The surface covered by the binder lay on a bacterial TsaA-like domain-containing protein and had two parts: a glycine-rich loop with exposed backbone, and neighboring strands where hydrophobic side chains sat among charged and polar ones. The binder, a 93-residue helical minibinder, met the loop with helix 2 and the strands mainly with helix 3.

Target sequence: MTEIKLKSIGFAKNQEAKHVGGWAGVVTDLVIEKPYEDALLGLNDYSHLIVIYWMHEVNKCELRHVPQGKVGVVPEVGIFACRCTHRPNPIGVSTVKILEIQDNIITVQGLDVINNTPIVDIKPYTPQYDAISEAKVPDWVNKLDY

Starting binder: GLFEDFERDERGRYIVENLSPERIEEIFEEMLEELEENGEESEIFQELQYEFGQIMSDVDRQPDAISEEDREYLESLRRRVLRVRRAVRRANQ

A model of the two together, with the target as the first chain:
């Protein structure tokens, strides 16, 4: 197998909150490493950001499992057929709302990560690349908690 | 908490059309007061910020539930909180 080496471009800062409503209201700062601050030019014109992060505390991989533990409701599937964390490379991908950008700090809403999670990359969300209005999913996807 | 007065659906999300602008303004002013007096690390501020964020997420999911004017007003309140947060951070360097 080929090995790939990545460097983080920053990290997440938030107060890890355990709220009944889940993660949608969580406000997180993405602290971008100073050498990369210039790369944020133009990003303030976008409303949403795709964040690619490393779930650095995940330490196991399950090639098959039942998503969200919903046994009897959701079938067992392969890890690539779901977005769960116990995957070969614990990479997370989330699209989040940009609240502000100041210097090397991007403030976002809706990023469900633990404090100090390394950020691997960011991209602006654009409907031209990222939206597929006629996409189809298995019925069980609609039974998951979002 | 101030957000306890707002109706929620069976999934815990706020029912946007029932939101009172006056209640939202009261919560927003409490957020600003708490931020200025105790900073962003205040547990009270963080709870208020989280609940306000949940409201805004629910508003975003229901584009026809409120007018565009009311939506922009809510966003302007959020921008004001962020401006104060920046000022507090600068003062605490």
């Amino acid at each position: 197998m080929t090995e790939i080496k990545l460097k983080s471009i920053g990290f997440a800062k938030n107060q890890e909150a355990k709220h009944v409503g889940g993660w949608a209201g969580v406000v997180t700062d993405l602290v971008i490493e100073k050498p990369y601050e210039d790369a944020l030019l133009g990003l303030n014109d976008y409303s949403h950001l795709i964040v690619i992060y490393w779930m650095h505390e995940v330490n196991k991989c399950e090639l098959r499992h039942v998503p969200q533990g919903k046994v009897g409701v959701v079938p067992e599937v392969g890890i690539f057929a779901c977005r769960c964390t116990h995957r070969p490379n614990p990479i997370g991908v989330s699209t989040v709302k940009i609240l502000e950008i100041q210097d090397n700090i991007i403030t976002v809403q809706g990023l469900d990560v633990i404090n100090n999670t390394p950020i691997v990359d960011i991209k602006p969300y654009t409907p031209q690349y990222d939206a597929i209005s006629e996409a189809k999913v298995p019925d069980w996807v609609n039974k998951l908690d979002y | 908490g101030l957000f306890e007065d707002f109706e929620r659906d069976e999934r815990g999300r706020y029912i946007v059309e029932n939101l009172s602008p006056e209640r939202i303004e009261e919560i927003f002013e409490e957020m600003l007061e708490e931020l200025e007096e105790n900073g962003e690390e205040s547990e009270i501020f963080q709870e208020l910020q989280y609940e306000f964020g949940q409201i805004m997420s629910d508003v975003d999911r229901q584009p026809d539930a409120i007018s565009e004017e009311d939506r922009e007003y809510l966003e302007s309140l959020r921008r004001r909180v962020l401006r104060v947060r920046r000022a507090v951070r600068r003062a605490n360097q």

All structures and outcomes here came from computation, so the verdicts reflect predicted interfaces rather than measured affinities. Each candidate was compared with the reference, meaning the best design up to that point, beginning with the starting binder.

## Candidate 1: p.Arg78Glu and p.Arg85Tyr

In binder helix 3, Arg78 rested on target Leu99 and hydrogen-bonded to Gln109, close to the like charge of Lys97. Binder Arg85 formed salt bridges with target Asp29 and Glu100 and a hydrogen bond with Thr107. With both replaced, predicted affinity fell sharply. The model found no reliable placement for the binder, and the effects of the two swaps could not be separated.

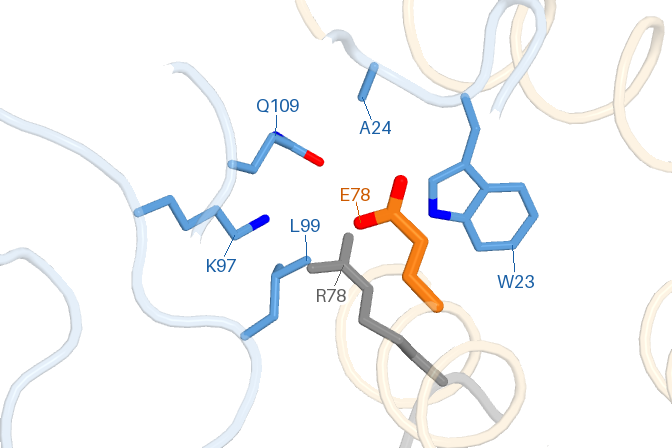
The p.Arg78Glu swap, with the old side chain in gray, the new one in orange, and target residues including Lys97, Leu99 and Gln109 in blue. In every panel, a dashed line is a polar contact in that particular model; only those that persist from model to model count as bonds in the text.

## Candidate 2: p.Leu82Val

Binder Leu82, in helix 3, lay against target Leu99 and Glu100. The valine version scored far below the reference and gave no dependable complex. Valine is shorter and less comfortable in a helix, so it may have failed to reach the target strand.

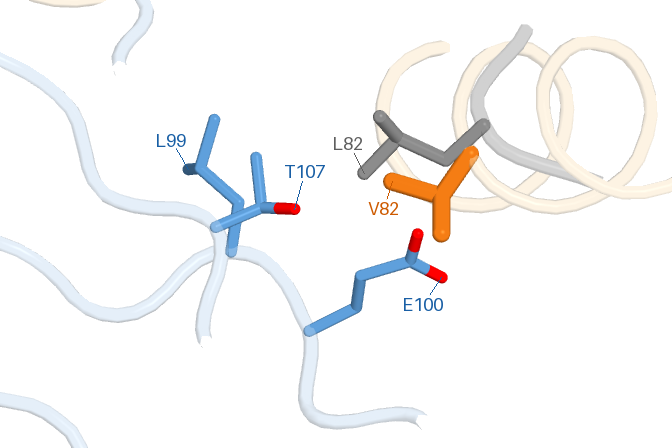
The p.Leu82Val swap overlaid on the reference pose, beside target Leu99, Glu100 and Thr107.

## Candidate 3: p.Arg61Lys and p.Leu82Arg

Binder Arg61, in helix 2, only grazed target Ala24 and Tyr146, while binder Leu82 covered target Leu99 and Glu100. The calculation strongly disfavored this pair and left the binding mode unresolved. Putting a charge at a hydrophobic contact seemed the likelier cause, although neither swap was tested alone.

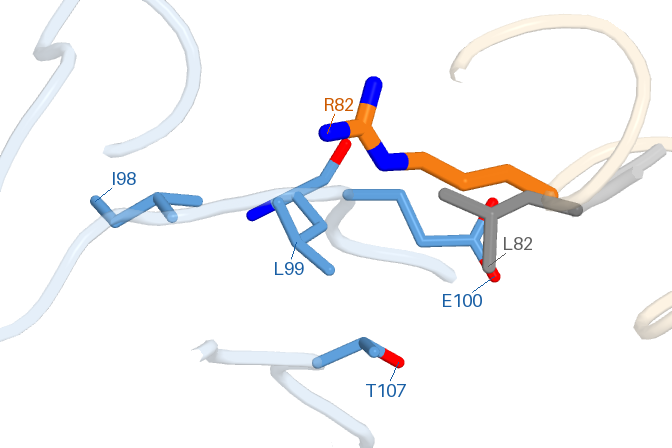
The p.Leu82Arg swap superimposed on the reference pose, near target Ile98, Leu99, Glu100 and Thr107.

## Candidate 4: p.Arg86Tyr

Arg86, in binder helix 3, touched target Gln102 and formed a salt bridge with Glu100. With tyrosine there, predicted affinity rose, and this candidate became the reference.

The ring lay against target Gln102, and the new residue hydrogen-bonded to Asp103. Nearby, binder Leu82 gained contact with target Thr107, while binder Arg85 lost its salt bridge to target Glu100. A fairly rigid side chain that could both pack and donate a hydrogen bond apparently outweighed the lost charge pairs.

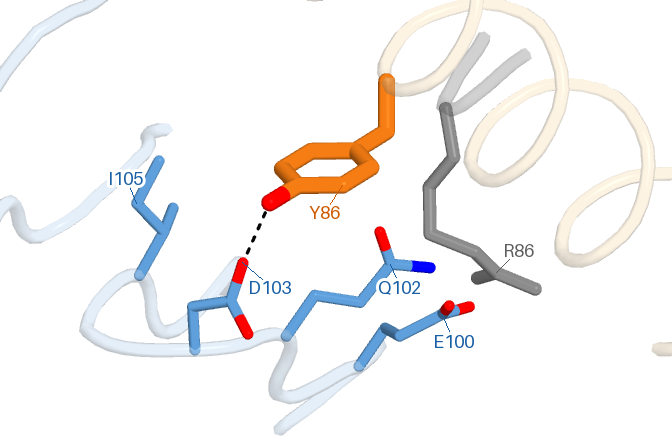
The p.Arg86Tyr swap among target Glu100, Gln102, Asp103 and Ile105.

## Candidate 5: p.Ser57Glu

Binder Ser57, in helix 2, sat against Ala24 of the target loop. Computed binding went down steeply with glutamate, and no convincing pose emerged. The helix probably approached the loop too closely here to accommodate a long, charged side chain.

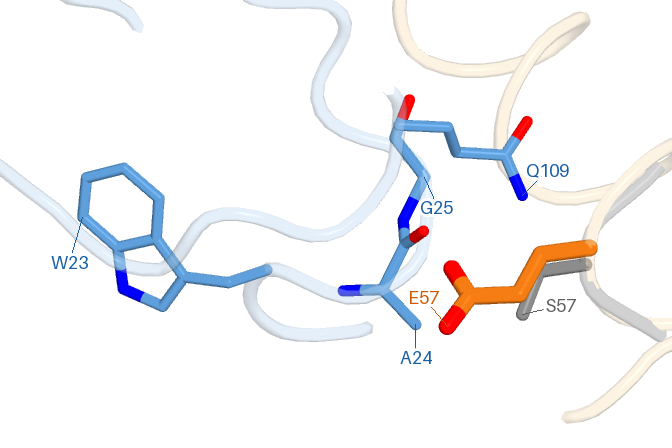
The p.Ser57Glu swap placed on the reference pose, with target Trp23, Ala24, Gly25 and Gln109.

## Candidate 6: p.Gln49Glu and p.Gln54Met

In binder helix 2, Gln49 leaned on target Val27, and Gln54 touched target Gly25 and hydrogen-bonded to its backbone. By the model, the double swap was much less likely to bind. Its placement was uncertain, so neither change could be singled out, though a new charge against hydrophobic Val27 was one plausible cost.

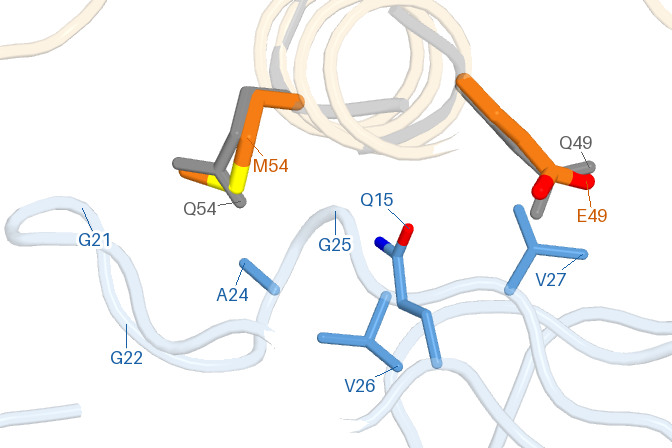
The p.Gln49Glu and p.Gln54Met swaps on the reference pose, near target residues including Ala24, Gly25 and Val27.

## Candidate 7: p.Glu47Met and p.Ser57Lys

Binder Glu47, in helix 2, made only glancing contact with target Gln15, whereas binder Ser57 rested on target Ala24. The pair scored far below the reference, without a trustworthy pose. Long side chains of either charge had now fared badly at position 57, which suggested a lack of room, although the methionine might also have contributed.

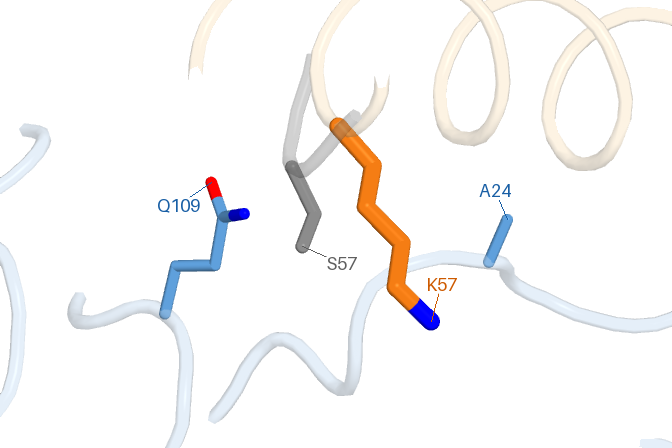
The p.Ser57Lys swap next to target Ala24 and Gln109.

## Candidate 8: p.Glu43Arg and p.Gln54Met

Binder Glu43, in helix 2, had no consistent partner on the target, while binder Gln54 lay on target Gly25 and bonded to its backbone. The calculation favored this combination, and both swaps joined Tyr86 in the reference.

Met54 spread across target Gly21, Ala24 and Gly25, and the backbone of binder Gly53 regained a hydrogen bond to target Gln109 seen in the starting design. Arg43 made no lasting contact. Flexible, nonpolar methionine plausibly suited the flat surface offered by glycines, but an electrostatic contribution from Arg43 could not be excluded. The result also cast more suspicion on p.Gln49Glu in candidate 6.

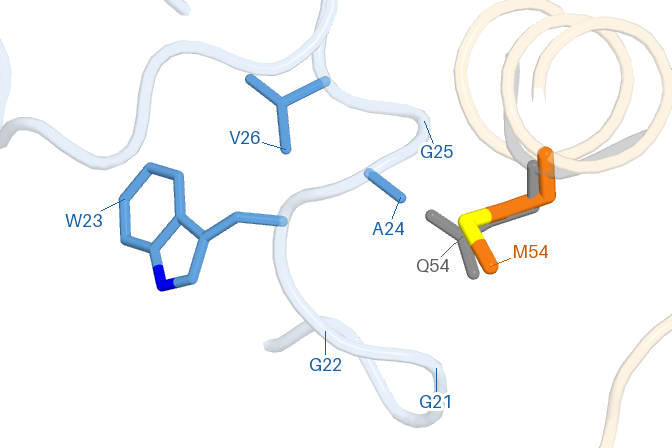
The p.Gln54Met swap against the target loop from Gly21 to Val26.

## Candidate 9: p.Arg83Met and p.Arg85Tyr

In binder helix 3, Arg83 formed a salt bridge with target Glu100, and Arg85 paired with target Asp29 while hydrogen-bonding to Thr107. Replacing both arginines sent computed binding far down. No reliable complex was available to inspect, but removing positive charges that faced acidic residues offered a reasonable explanation.

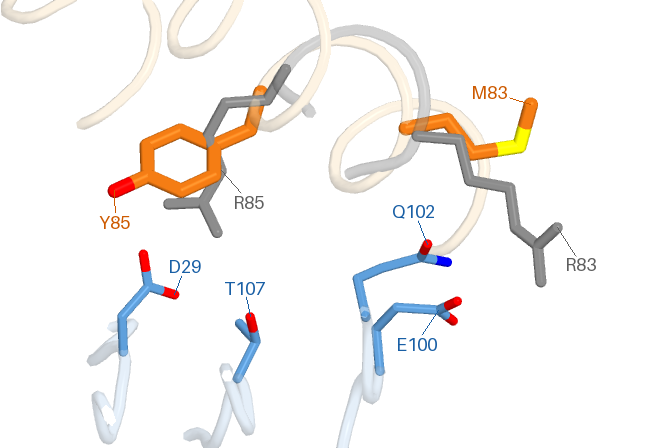
The p.Arg83Met and p.Arg85Tyr swaps overlaid on the reference pose, with target Asp29, Glu100, Gln102 and Thr107.

## Candidate 10: p.Glu41Tyr and p.Gln46Gly

Both binder positions faced target Gln15: Glu41 brushed it from a loop, and Gln46, in helix 2, lay against it and formed a hydrogen bond. Predicted affinity fell a long way, and the model could not settle on a pose. Glycine removed the bonding side chain and may have loosened the helix, while the tyrosine's share remained unknown.

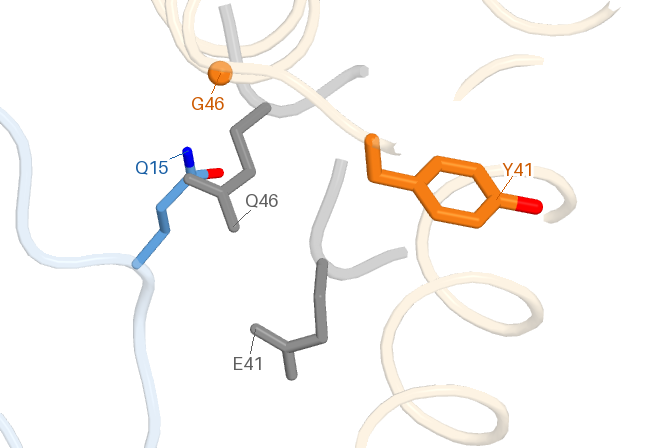
The p.Glu41Tyr and p.Gln46Gly swaps near target Gln15.

## Candidate 11: p.Arg23Gln

Binder Arg23 sat in helix 1 and had no persistent contact with the target. The glutamine version was heavily disfavored by the calculation and could not be placed with confidence. The interface contacts did not explain this result.

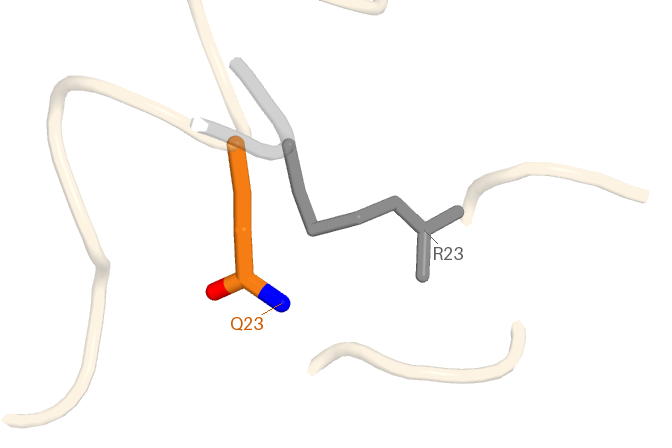
The p.Arg23Gln swap on the reference pose, with no target residue near enough to draw.

## Candidate 12: p.Tyr86Glu

Binder Tyr86 rested on target Gln102 and hydrogen-bonded to Asp103. Glutamate scored far below it and yielded no credible pose. The swap removed both the ring and the hydrogen-bond donor, and the added negative charge probably repelled Asp103.

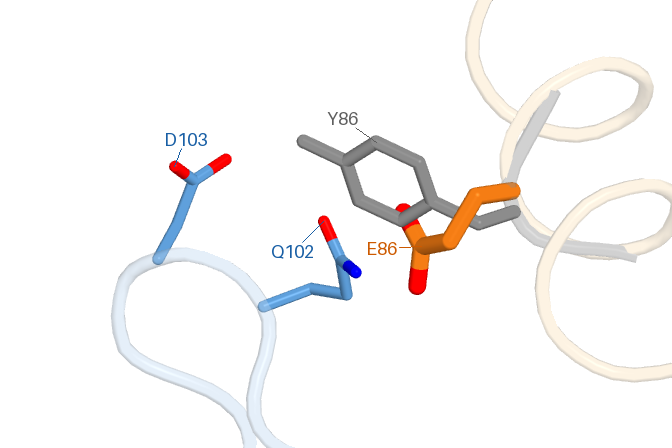
The p.Tyr86Glu swap superimposed on the reference pose, beside target Gln102 and Asp103.

## Candidate 13: p.Tyr50Arg and p.Val59Tyr

Binder Tyr50, in helix 2, nestled against target His19, Gly25 and Val26 and hydrogen-bonded to the backbone of Gly21 and Gly22. Val59, in the same helix, had no regular target contact. The model judged this candidate far less likely to bind and left its position undefined. Losing the tyrosine's close fit to the loop was the obvious suspect, though extra bulk at position 59 could have disturbed the binder's fold.

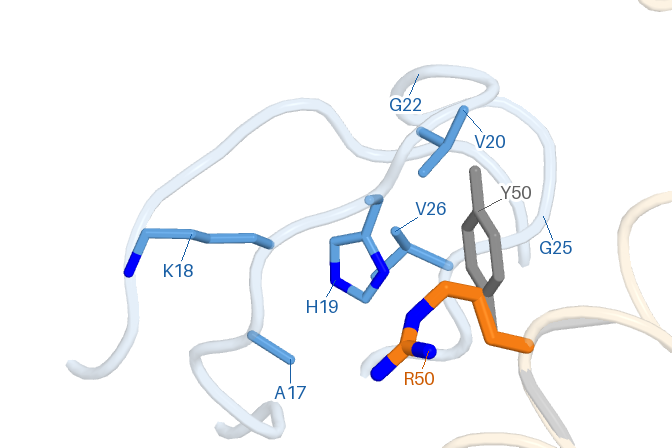
The p.Tyr50Arg swap on the reference pose, among target residues including His19, Gly22, Gly25 and Val26.

## Candidate 14: p.Arg83His

This swap changed only binder Arg83, the salt-bridge partner of target Glu100. Computed binding went down. His83 scarcely reached Glu100, and elsewhere binder Gln46 lost its hydrogen bond to target Gln15. Being shorter and mostly neutral, histidine probably could not supply the reach and charge of arginine.

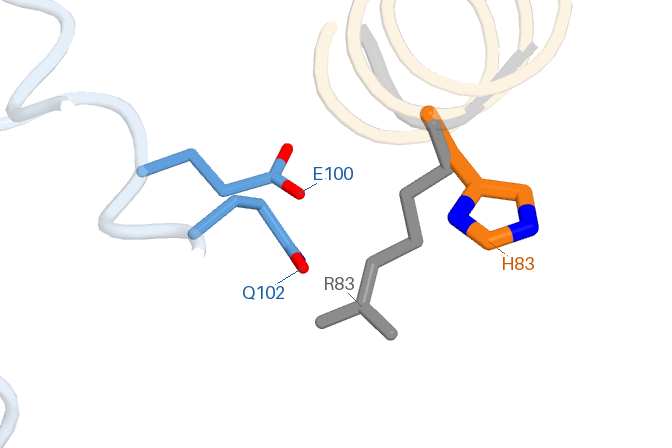
The p.Arg83His swap near target Glu100 and Gln102.

## Candidate 15: p.Arg78Glu

Binder Arg78 still lay on target Leu99 and bonded to Gln109, close to positively charged Lys97. With its charge reversed, predicted affinity was essentially unchanged, so the reference stayed.

Glu78 kept the Leu99 contact but not the hydrogen bond to Gln109, and binder Gly53 also lost its bond to that target residue. Relief of charge repulsion may have roughly canceled those losses. In hindsight, p.Arg85Tyr looked the likelier problem in candidate 1, although the surrounding sequence had since changed.

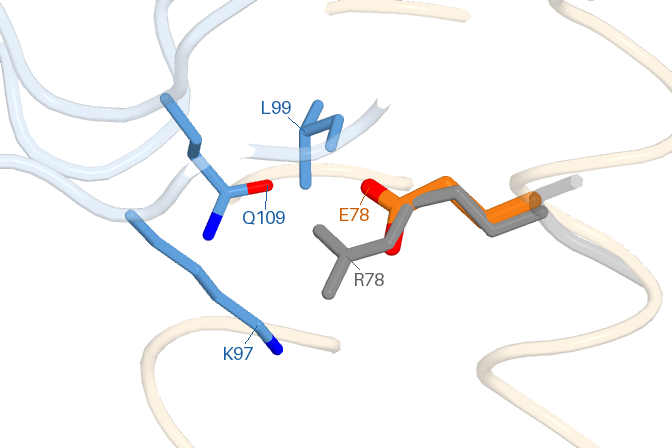
The p.Arg78Glu swap with target Lys97, Leu99 and Gln109.

## Candidate 16: p.Tyr50His and p.Arg83Glu

Binder Tyr50 fitted into the target's glycine-rich loop, and binder Arg83 paired with target Glu100. Changing both was strongly disfavored by the calculation, which gave no dependable pose. Either swap could have mattered: histidine might have fallen short of the loop backbone, and glutamate would have faced another acid.

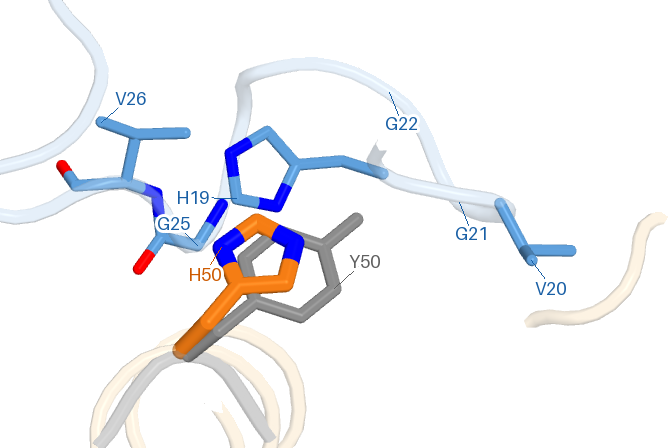
The p.Tyr50His swap overlaid on the reference pose, with target His19 through Gly22, Gly25 and Val26.

## Candidate 17: p.Arg78Gln

Here a neutral amide replaced binder Arg78, which touched target Leu99, bonded to Gln109 and sat near Lys97. The candidate scored above the reference and replaced it.

Gln78 preserved both the Leu99 packing and the Gln109 hydrogen bond without putting a positive charge beside Lys97. Set against the glutamate result, this suggested that removing the repulsion paid off when the hydrogen bonds survived too.

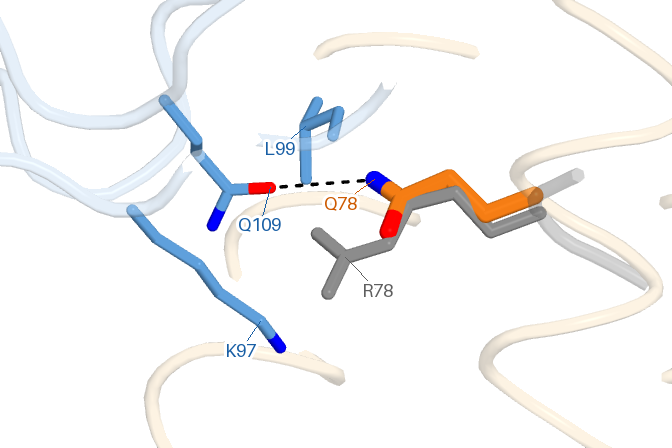
The p.Arg78Gln swap beside target Lys97, Leu99 and Gln109.

## The resulting design

Candidate 17 was the best overall, carrying p.Glu43Arg, p.Gln54Met, p.Arg78Gln and p.Arg86Tyr. It scored far above the starting binder, and its interface was predicted with confidence.

Final binder: GLFEDFERDERGRYIVENLSPERIEEIFEEMLEELEENGEESRIFQELQYEFGMIMSDVDRQPDAISEEDREYLESLQRRVLRVRYAVRRANQ

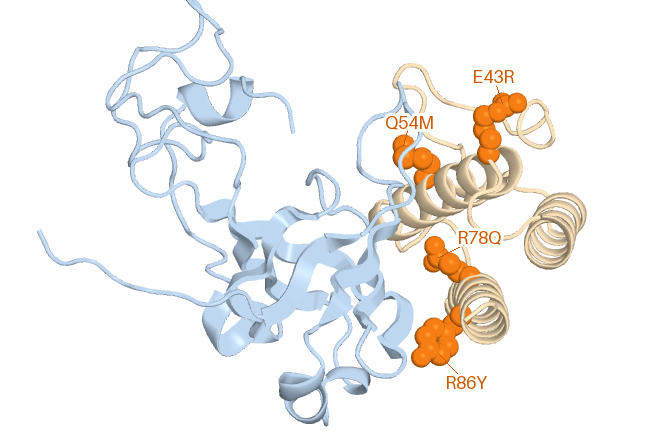
The final complex, with the target in pale blue, the binder in pale orange and the side chains changed from the start as orange spheres.

## What the predictions favored

Along binder helix 2, the predictions favored a close fit to the target loop: tyrosine at 50 for packing and backbone hydrogen bonding, a small residue at 57, and methionine at 54, whose gain came together with Arg43. Glutamines at 46 and 49 met target Gln15 and Val27, respectively.

Against the strands, they favored a neutral hydrogen-bonding residue at binder position 78, leucine at 82 over target Leu99 and Thr107, and tyrosine at 86 toward target Gln102 and Asp103. Complementary charges surrounded these contacts, with binder Arg83 facing target Glu100, binder Arg85 and Arg89 facing target Asp29, and binder Asp60 and Glu75 facing target Lys97.

By the model, the binder changes to avoid were a long, charged residue at 57, valine at 82, histidine at 83, an acid at 86 and, for unexplained reasons, glutamine at 23. Evidence from paired swaps also argued, less directly, against glycine at 46, an acid at 49, arginine at 82, and giving up Tyr50 or Arg85.